Designing a nanobody against the strands of MtrB

A surface made of beta strands poses a double chemical problem: its oily side chains need covering, while the charges and backbone groups beside them need hydrogen-bond partners once water is displaced. Our site is such a surface, on the transcription attenuation protein MtrB from Bacillota. All structures and binding outcomes here come from computation, not measurement.

The target sequence is MDEYIVVKALENGVNIIGLTSGKDTKFHHTEKLDKGEVFLAQFTDVTTAIKINGAAEIYTKHGKLMSDAR

The starting nanobody is QVQLVESGGGLVQAGGSLRLSCAASGRLDNINILGWFRQAPGKEREFVAAIFRVIGIAYYADSVKGRFTISRDNAKNTVYLQMNSLKPEDTAVYYCAASTVLKLNDFKEENINYWGQGTQVTVSS

The two are predicted to dock like this:
């Protein structure tokens, strides 16, 4: 079963960045959200970490988190 | 390969409440967002409410916010729409909808993969 988060942008220009985390962390792709936009982000074999640049609400199956401004 | 079956529609007086159900069956593993649209006579089908299938986070059209609540029961693969404080303007055929899109802003009529047959809600004044 794949893991998920839902990200709601609280400001314009929030970036959601899929990464392969390790010694040499690699960028794979980015989604840009403007204020009020909502995105379902998946962890996969390639995307092992998700970085959020910008103010957002982050919803997980375990609860709500907040990211700070960059 | 997904079937959506609505139930719970009917006739209700203004100010009343009604609960719609949408039973989903089939292969749901690619379905990310479930929700409701409605179509009043002579109008375009419009978004009402949506919920992310795997996390259960919900969103609403401004016209129903505070009056309608969408929820889910993953054990039954069923989505509900609790409609309170109903107005004659809520009279419409309500359709359950399912989509593979990942972004809520893309949950709109042209991106819906599966539709239910619809259930009539009539709110009398």
């Amino acid at each position: 079963m794949d893991e998920y988060i839902v990200v709601k942008a609280l400001e314009n220009g929030v970036n959601i960045i899929g990464l392969t985390s390790g010694k040499d962390t690699k960028f794979h792709h980015t989604e840009k959200l403007d204020k009020g936009e909502v995105f379902l982000a998946q962890f996969t074999d390639v995307t092992t970490a998700i970085k959020i640049n910008g103010a957002a609400e982050i919803y997980t199956k375990h609860g709500k988190l907040m990211s700070d401004a960059r | 390969q997904v079937q959506l079956v609505e139930s719970g529609g009917g006739l209700v007086q203004a100010g009343g409440s009604l609960r719609l159900s949408c039973a989903a069956s089939g292969r749901l593993d690619n379905i990310n967002i479930l929700g409701w649209f409605r179509q009043a006579p002579g109008k375009e089908r419009e978004f009402v409410a949506a919920i992310f299938r795997v996390i259960g986070i919900a969103y609403y059209a401004d016209s129903v916010k505070g009056r309608f609540t969408i929820s889910r029961d993953n054990a039954k693969n069923t989505v509900y729409l609790q409609m309170n404080s109903l107005k004659p303007e809520d009279t419409a055929v309500y359709y359950c909808a399912a989509s593979t899109v990942l972004k809520l802003n893309d949950f709109k009529e042209e991106n819906i993969n599966y539709w239910g047959q619809g259930t009539q809600v009539t709110v009398s004044s």

Residues are numbered sequentially along each chain, without an antibody numbering scheme. Each mutant is built on and compared with the working design, the best so far.

Does L102R, in the binder's CDR3, hurt binding? The starting design has no reliable pose, so the leucine has no contacts to assign. The prediction is that it helps greatly, and this becomes the working design. R102 lies against target F39 and L40, pairs backbones with L40, and makes further hydrogen bonds to the L40 backbone and Q42. A long side chain with a polar tip probably anchors the loop by packing and bonding at once.

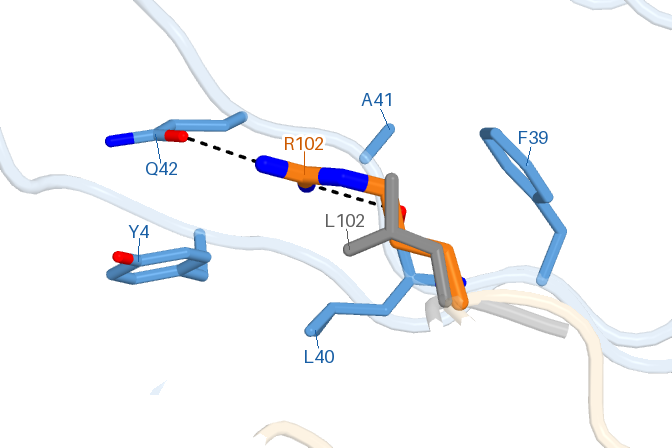
L102R near target F39, L40 and Q42, with the old side chain gray, the new one orange and target residues blue. Here and below, any dashes link polar atoms that lie close in one sampled model; the description keeps to bonds found in a majority of the models.

What should we expect from I55L+L104I? In CDR2, I55 rests on target Y4, I5 and V6, while L104 in CDR3 packs and pairs backbones with target V38. Predicted binding diminishes. Every contact survives and L55 also reaches target K61, so contacts alone do not explain the loss.

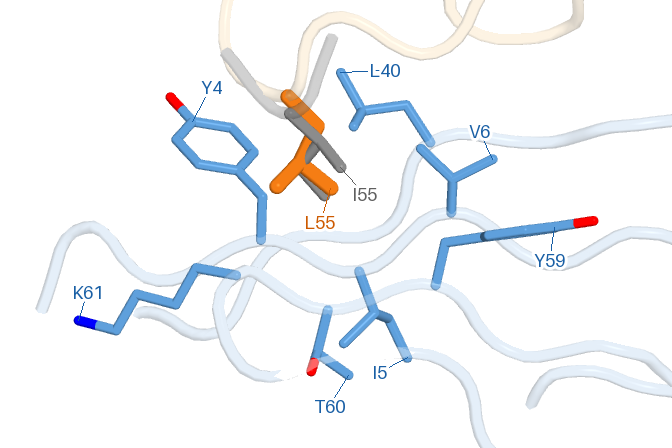
I55L beside target Y4, I5, V6 and K61.

Does I55V, trimming that same isoleucine on target Y4, I5 and V6, make a stronger binder? No, it is predicted to be much weaker. Valine loses target I5, and binder R102 loses a bond to the target's L40 backbone, although binder I57 gains V6. Valine may be too short for this patch.

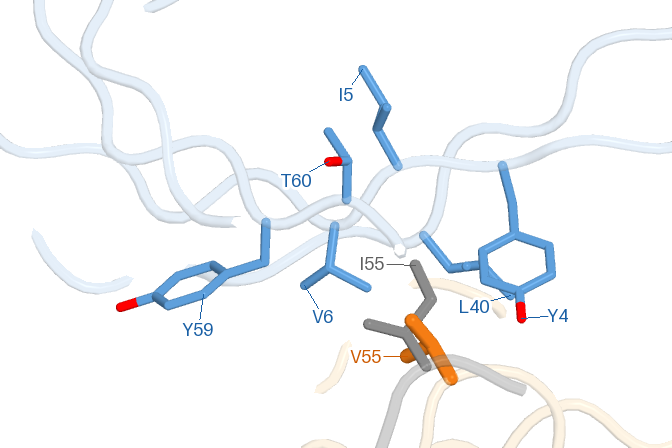
I55V beside target Y4, I5 and V6.

Does F52G, removing a CDR2 ring that covers target V6, V38 and L40, bind more tightly? No, far less tightly in the model, which finds no dependable pose. Glycine presumably leaves this hydrophobic cluster uncovered.

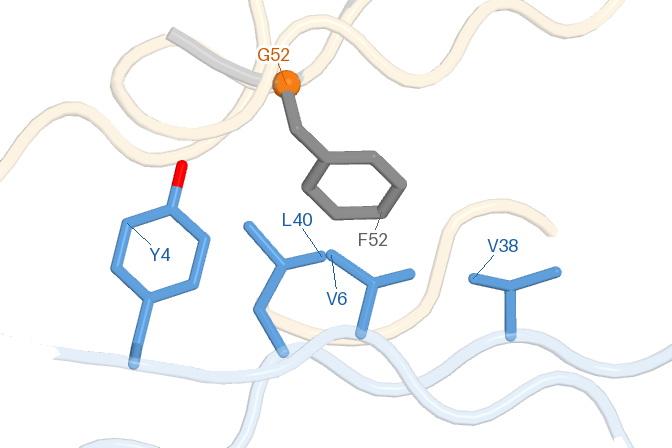
F52G near target V6, V38 and L40.

Should N32H+L104K leave binding intact or change it? N32 in CDR1 touches target L40, and L104 holds target V38. Predicted binding changes for the better, and both replacements stay. H32 still touches L40, while K104 keeps the V38 contacts and adds hydrogen bonds with target G36 and E37. Binder K103 settles onto target E37 and F39, though binder Y59 leaves V38 and some other CDR2 packing shifts. The extra bonds may explain the gain, but neither replacement is tested alone.

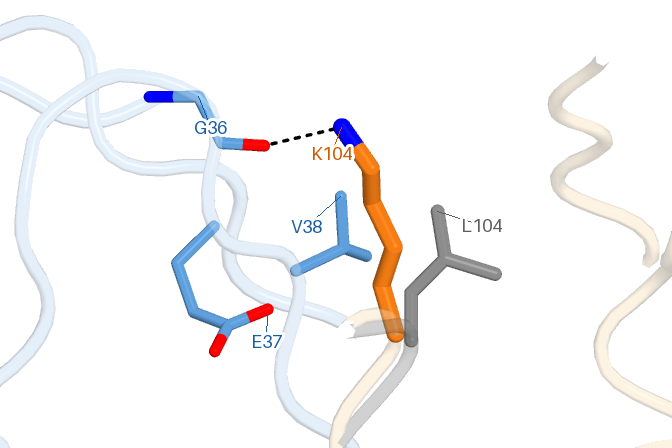
L104K alongside target G36, E37 and V38.

Is D29T+F52L a tighter or a looser binder? D29 in CDR1 only grazes target Y4, whereas F52 covers target V6, V38 and L40. The mutant is predicted to be far looser, with no convincing pose. Losing the ring is the likelier cause, though the threonine may contribute.

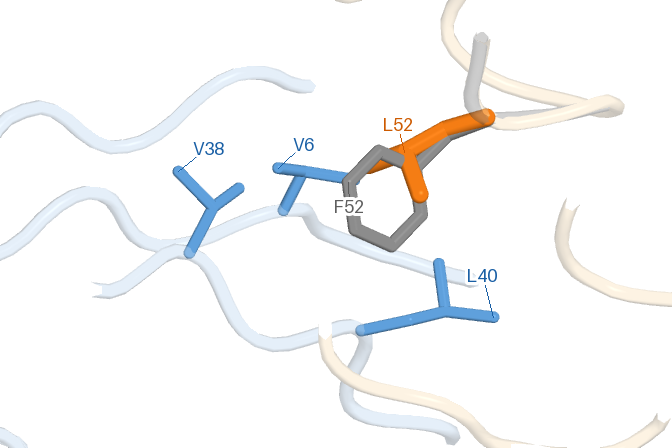
F52L, overlaid on the earlier pose, near target V6, V38 and L40.

Does K104R hurt, given that the lysine bonds with target G36, E37 and V38? Yes, predicted binding falls. Arginine keeps both the charge and the contacts, leaving the reason unclear; its broader tip may fit less comfortably.

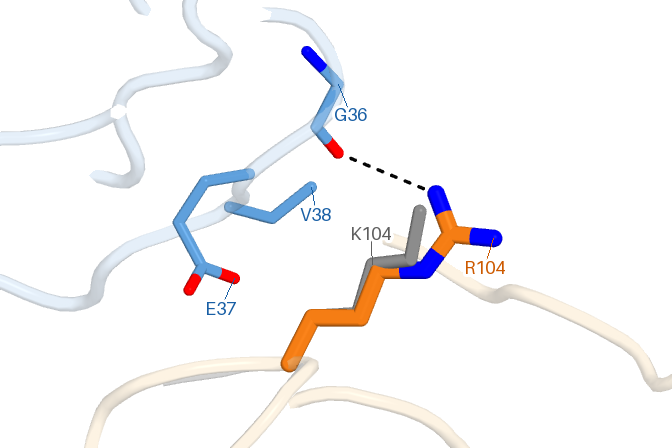
K104R alongside target G36, E37 and V38.

What is the expected effect of R102M, replacing the arginine that engages target F39, L40 and Q42? Binding is expected to drop sharply, and no reliable pose remains. Methionine is long but, like the original leucine, lacks hydrogen-bond donors on its side chain, suggesting that the polar tip matters.

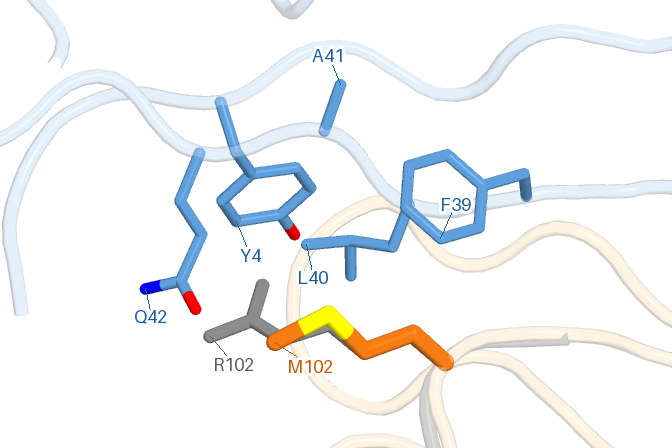
R102M near target F39, L40 and Q42.

Is R102V+K103Y a stronger binder? R102 holds target F39, L40 and Q42, while K103 forms a salt bridge with target E31 and leans on E37 and F39. The model makes it much weaker and cannot place it with confidence. Both positive charges go, and losing the arginine could be enough by itself.

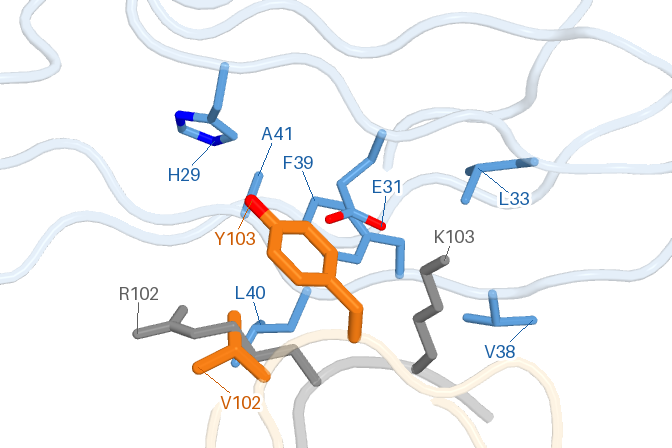
R102V+K103Y, overlaid on the earlier pose, near target E31, F39 and L40.

Does I57V, shortening a CDR2 residue that rests on target V6 and Y59, bind more tightly? Yes, according to the prediction, and it joins the working design. Valine touches the same two residues, so no new contact explains the gain. It may simply sit more easily there.

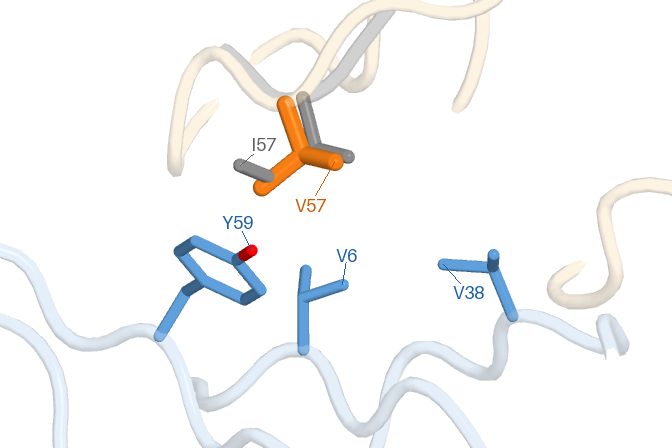
I57V beside target V6, V38 and Y59.

Should F52P preserve binding, with proline replacing the ring over target V6, V38 and L40? Predicted binding changes greatly for the worse, leaving no trustworthy pose. Proline probably covers too little of the cluster and may distort the strand leading into CDR2.

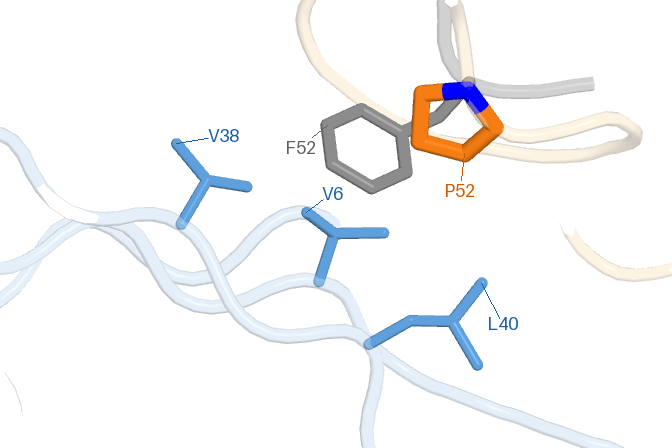
F52P near target V6, V38 and L40.

Is N105Y tighter or looser? This CDR3 asparagine packs against target E37 and bonds to it through both backbone and side chain. Neither: predicted affinity is about the same, so the asparagine stays. Tyrosine keeps the E37 packing and backbone bond, and trades the side-chain bond for packing and bonding with target G36, apparently an even exchange.

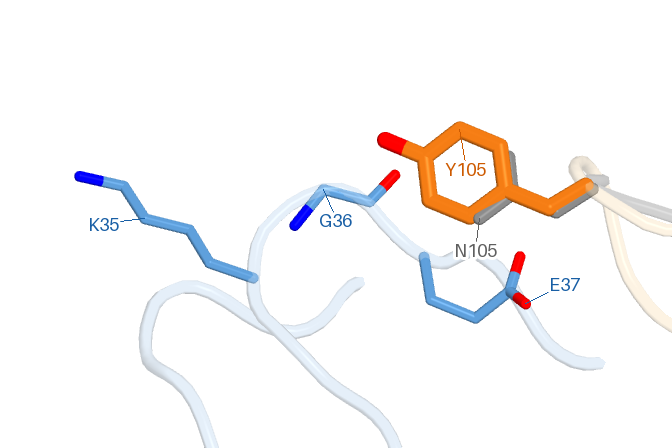
N105Y beside target K35, G36 and E37.

Does R102Y+N105Y hurt binding? The arginine engages target F39, L40 and Q42, and the asparagine engages target E37. Yes, the predicted damage is severe, with no credible pose. Since N105Y alone is neutral, R102Y is the likely cause: a rigid ring and hydroxyl seem unable to stand in for arginine's flexible, charged arm.

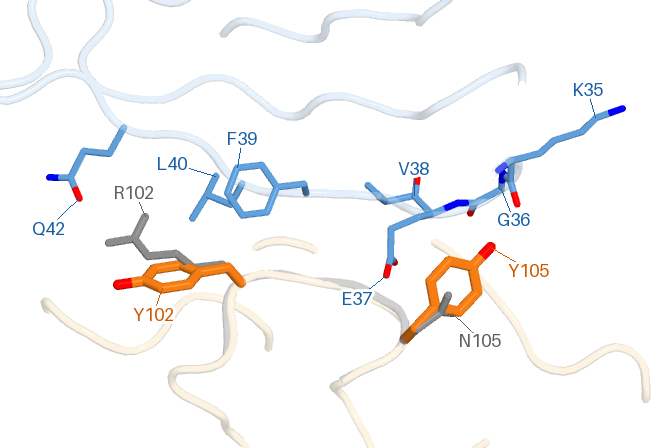
R102Y+N105Y, overlaid on the earlier pose, near target E37, F39, L40 and Q42.

What should I55Y+K103Y do? I55 now rests on target Y4, V6, Y59 and T60, and K103 bridges to target E31 while touching E37 and F39. Binding is expected to diminish greatly. Y55 actually touches more, bonding to the backbones of target Y4 and K61. But Y103 reduces the salt bridge to a hydrogen bond, and binder K104 and N105 lose their backbone bonds to E37. A loosened CDR3 may outweigh the added contacts, though either tyrosine could be responsible.

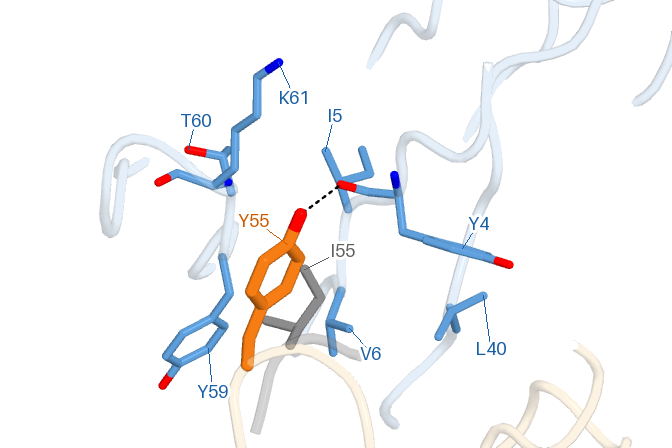
I55Y among target Y4, V6, Y59, T60 and K61.

Is N105Q, lengthening the amide that bonds to target E37, a stronger binder? No, it is predicted to be weaker. Glutamine finds the target's V38 backbone but loses both bonds to E37, and binder K104 loses its own. Asparagine and tyrosine each preserve the backbone bond to E37, which may be what counts.

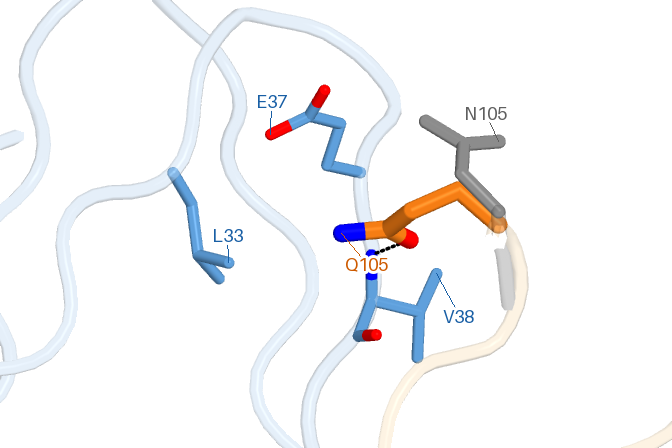
N105Q near target L33, E37 and V38.

Does F52V, shrinking the side chain over target V6, V38 and L40, bind more tightly? No, less tightly in the model, though the pose survives. Valine keeps V6 and L40 but misses V38, while binder V54 picks up L40. Partial coverage probably softens the loss, although the leucine mutant's collapse cautions against reading this as size alone.

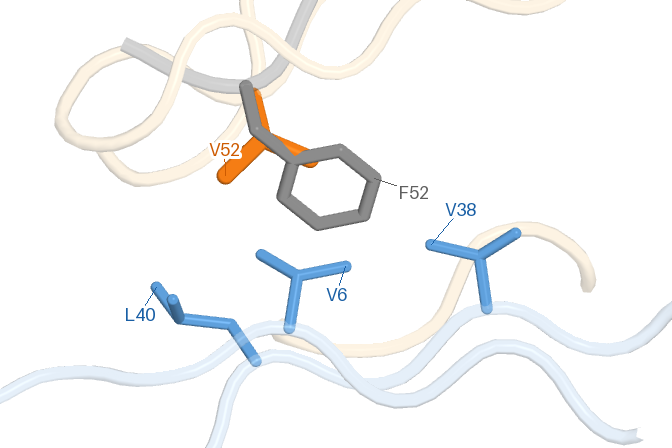
F52V near target V6, V38 and L40.

Should G56P+Y59F leave binding intact or change it? Neither of these binder CDR2 residues has a steady target contact in the working design. Predicted binding improves, and both replacements are kept. The new residues make no steady contact either, so the effect is presumably indirect. Proline might stiffen the loop, but its share cannot be separated from the phenylalanine's.

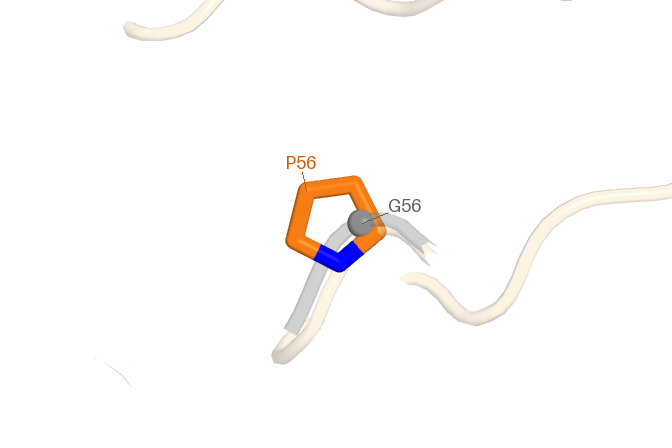
G56P, with no target residue close enough to be drawn.

The best design overall carries N32H+G56P+I57V+Y59F+L102R+L104K. It has a confidently modelled interface and is predicted to bind far better than the start.

Its sequence is QVQLVESGGGLVQAGGSLRLSCAASGRLDNIHILGWFRQAPGKEREFVAAIFRVIPVAFYADSVKGRFTISRDNAKNTVYLQMNSLKPEDTAVYYCAASTVRKKNDFKEENINYWGQGTQVTVSS

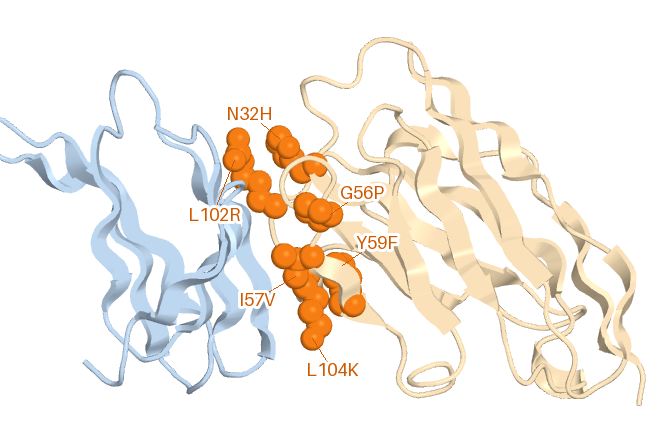
The final complex, with the target pale blue, the binder pale orange and side chains that differ from the start as orange spheres.

The predictions favor a binder that joins a hydrophobic patch to a hydrogen-bonded strand. For the patch, they favor phenylalanine at binder position 52 over target V6, V38 and L40, isoleucine at 55 over Y4, V6 and Y59, and the smaller valine at 57 against V6 and Y59. Binder H32 and V54 add packing on L40 and Y4.

Along the target's strand from G36 to Q42, they favor arginine at binder position 102 for packing and bonding, lysine at 103 opposite E31, lysine at 104 along G36 to V38, and asparagine or tyrosine at 105 to keep the backbone bond with E37. They count against removing the arginine, shrinking positions 52 or 55, and disturbing the bonds to E37. Even conservative replacements such as K104R and N105Q carry a predicted cost, and extra contacts alone do not make a better design.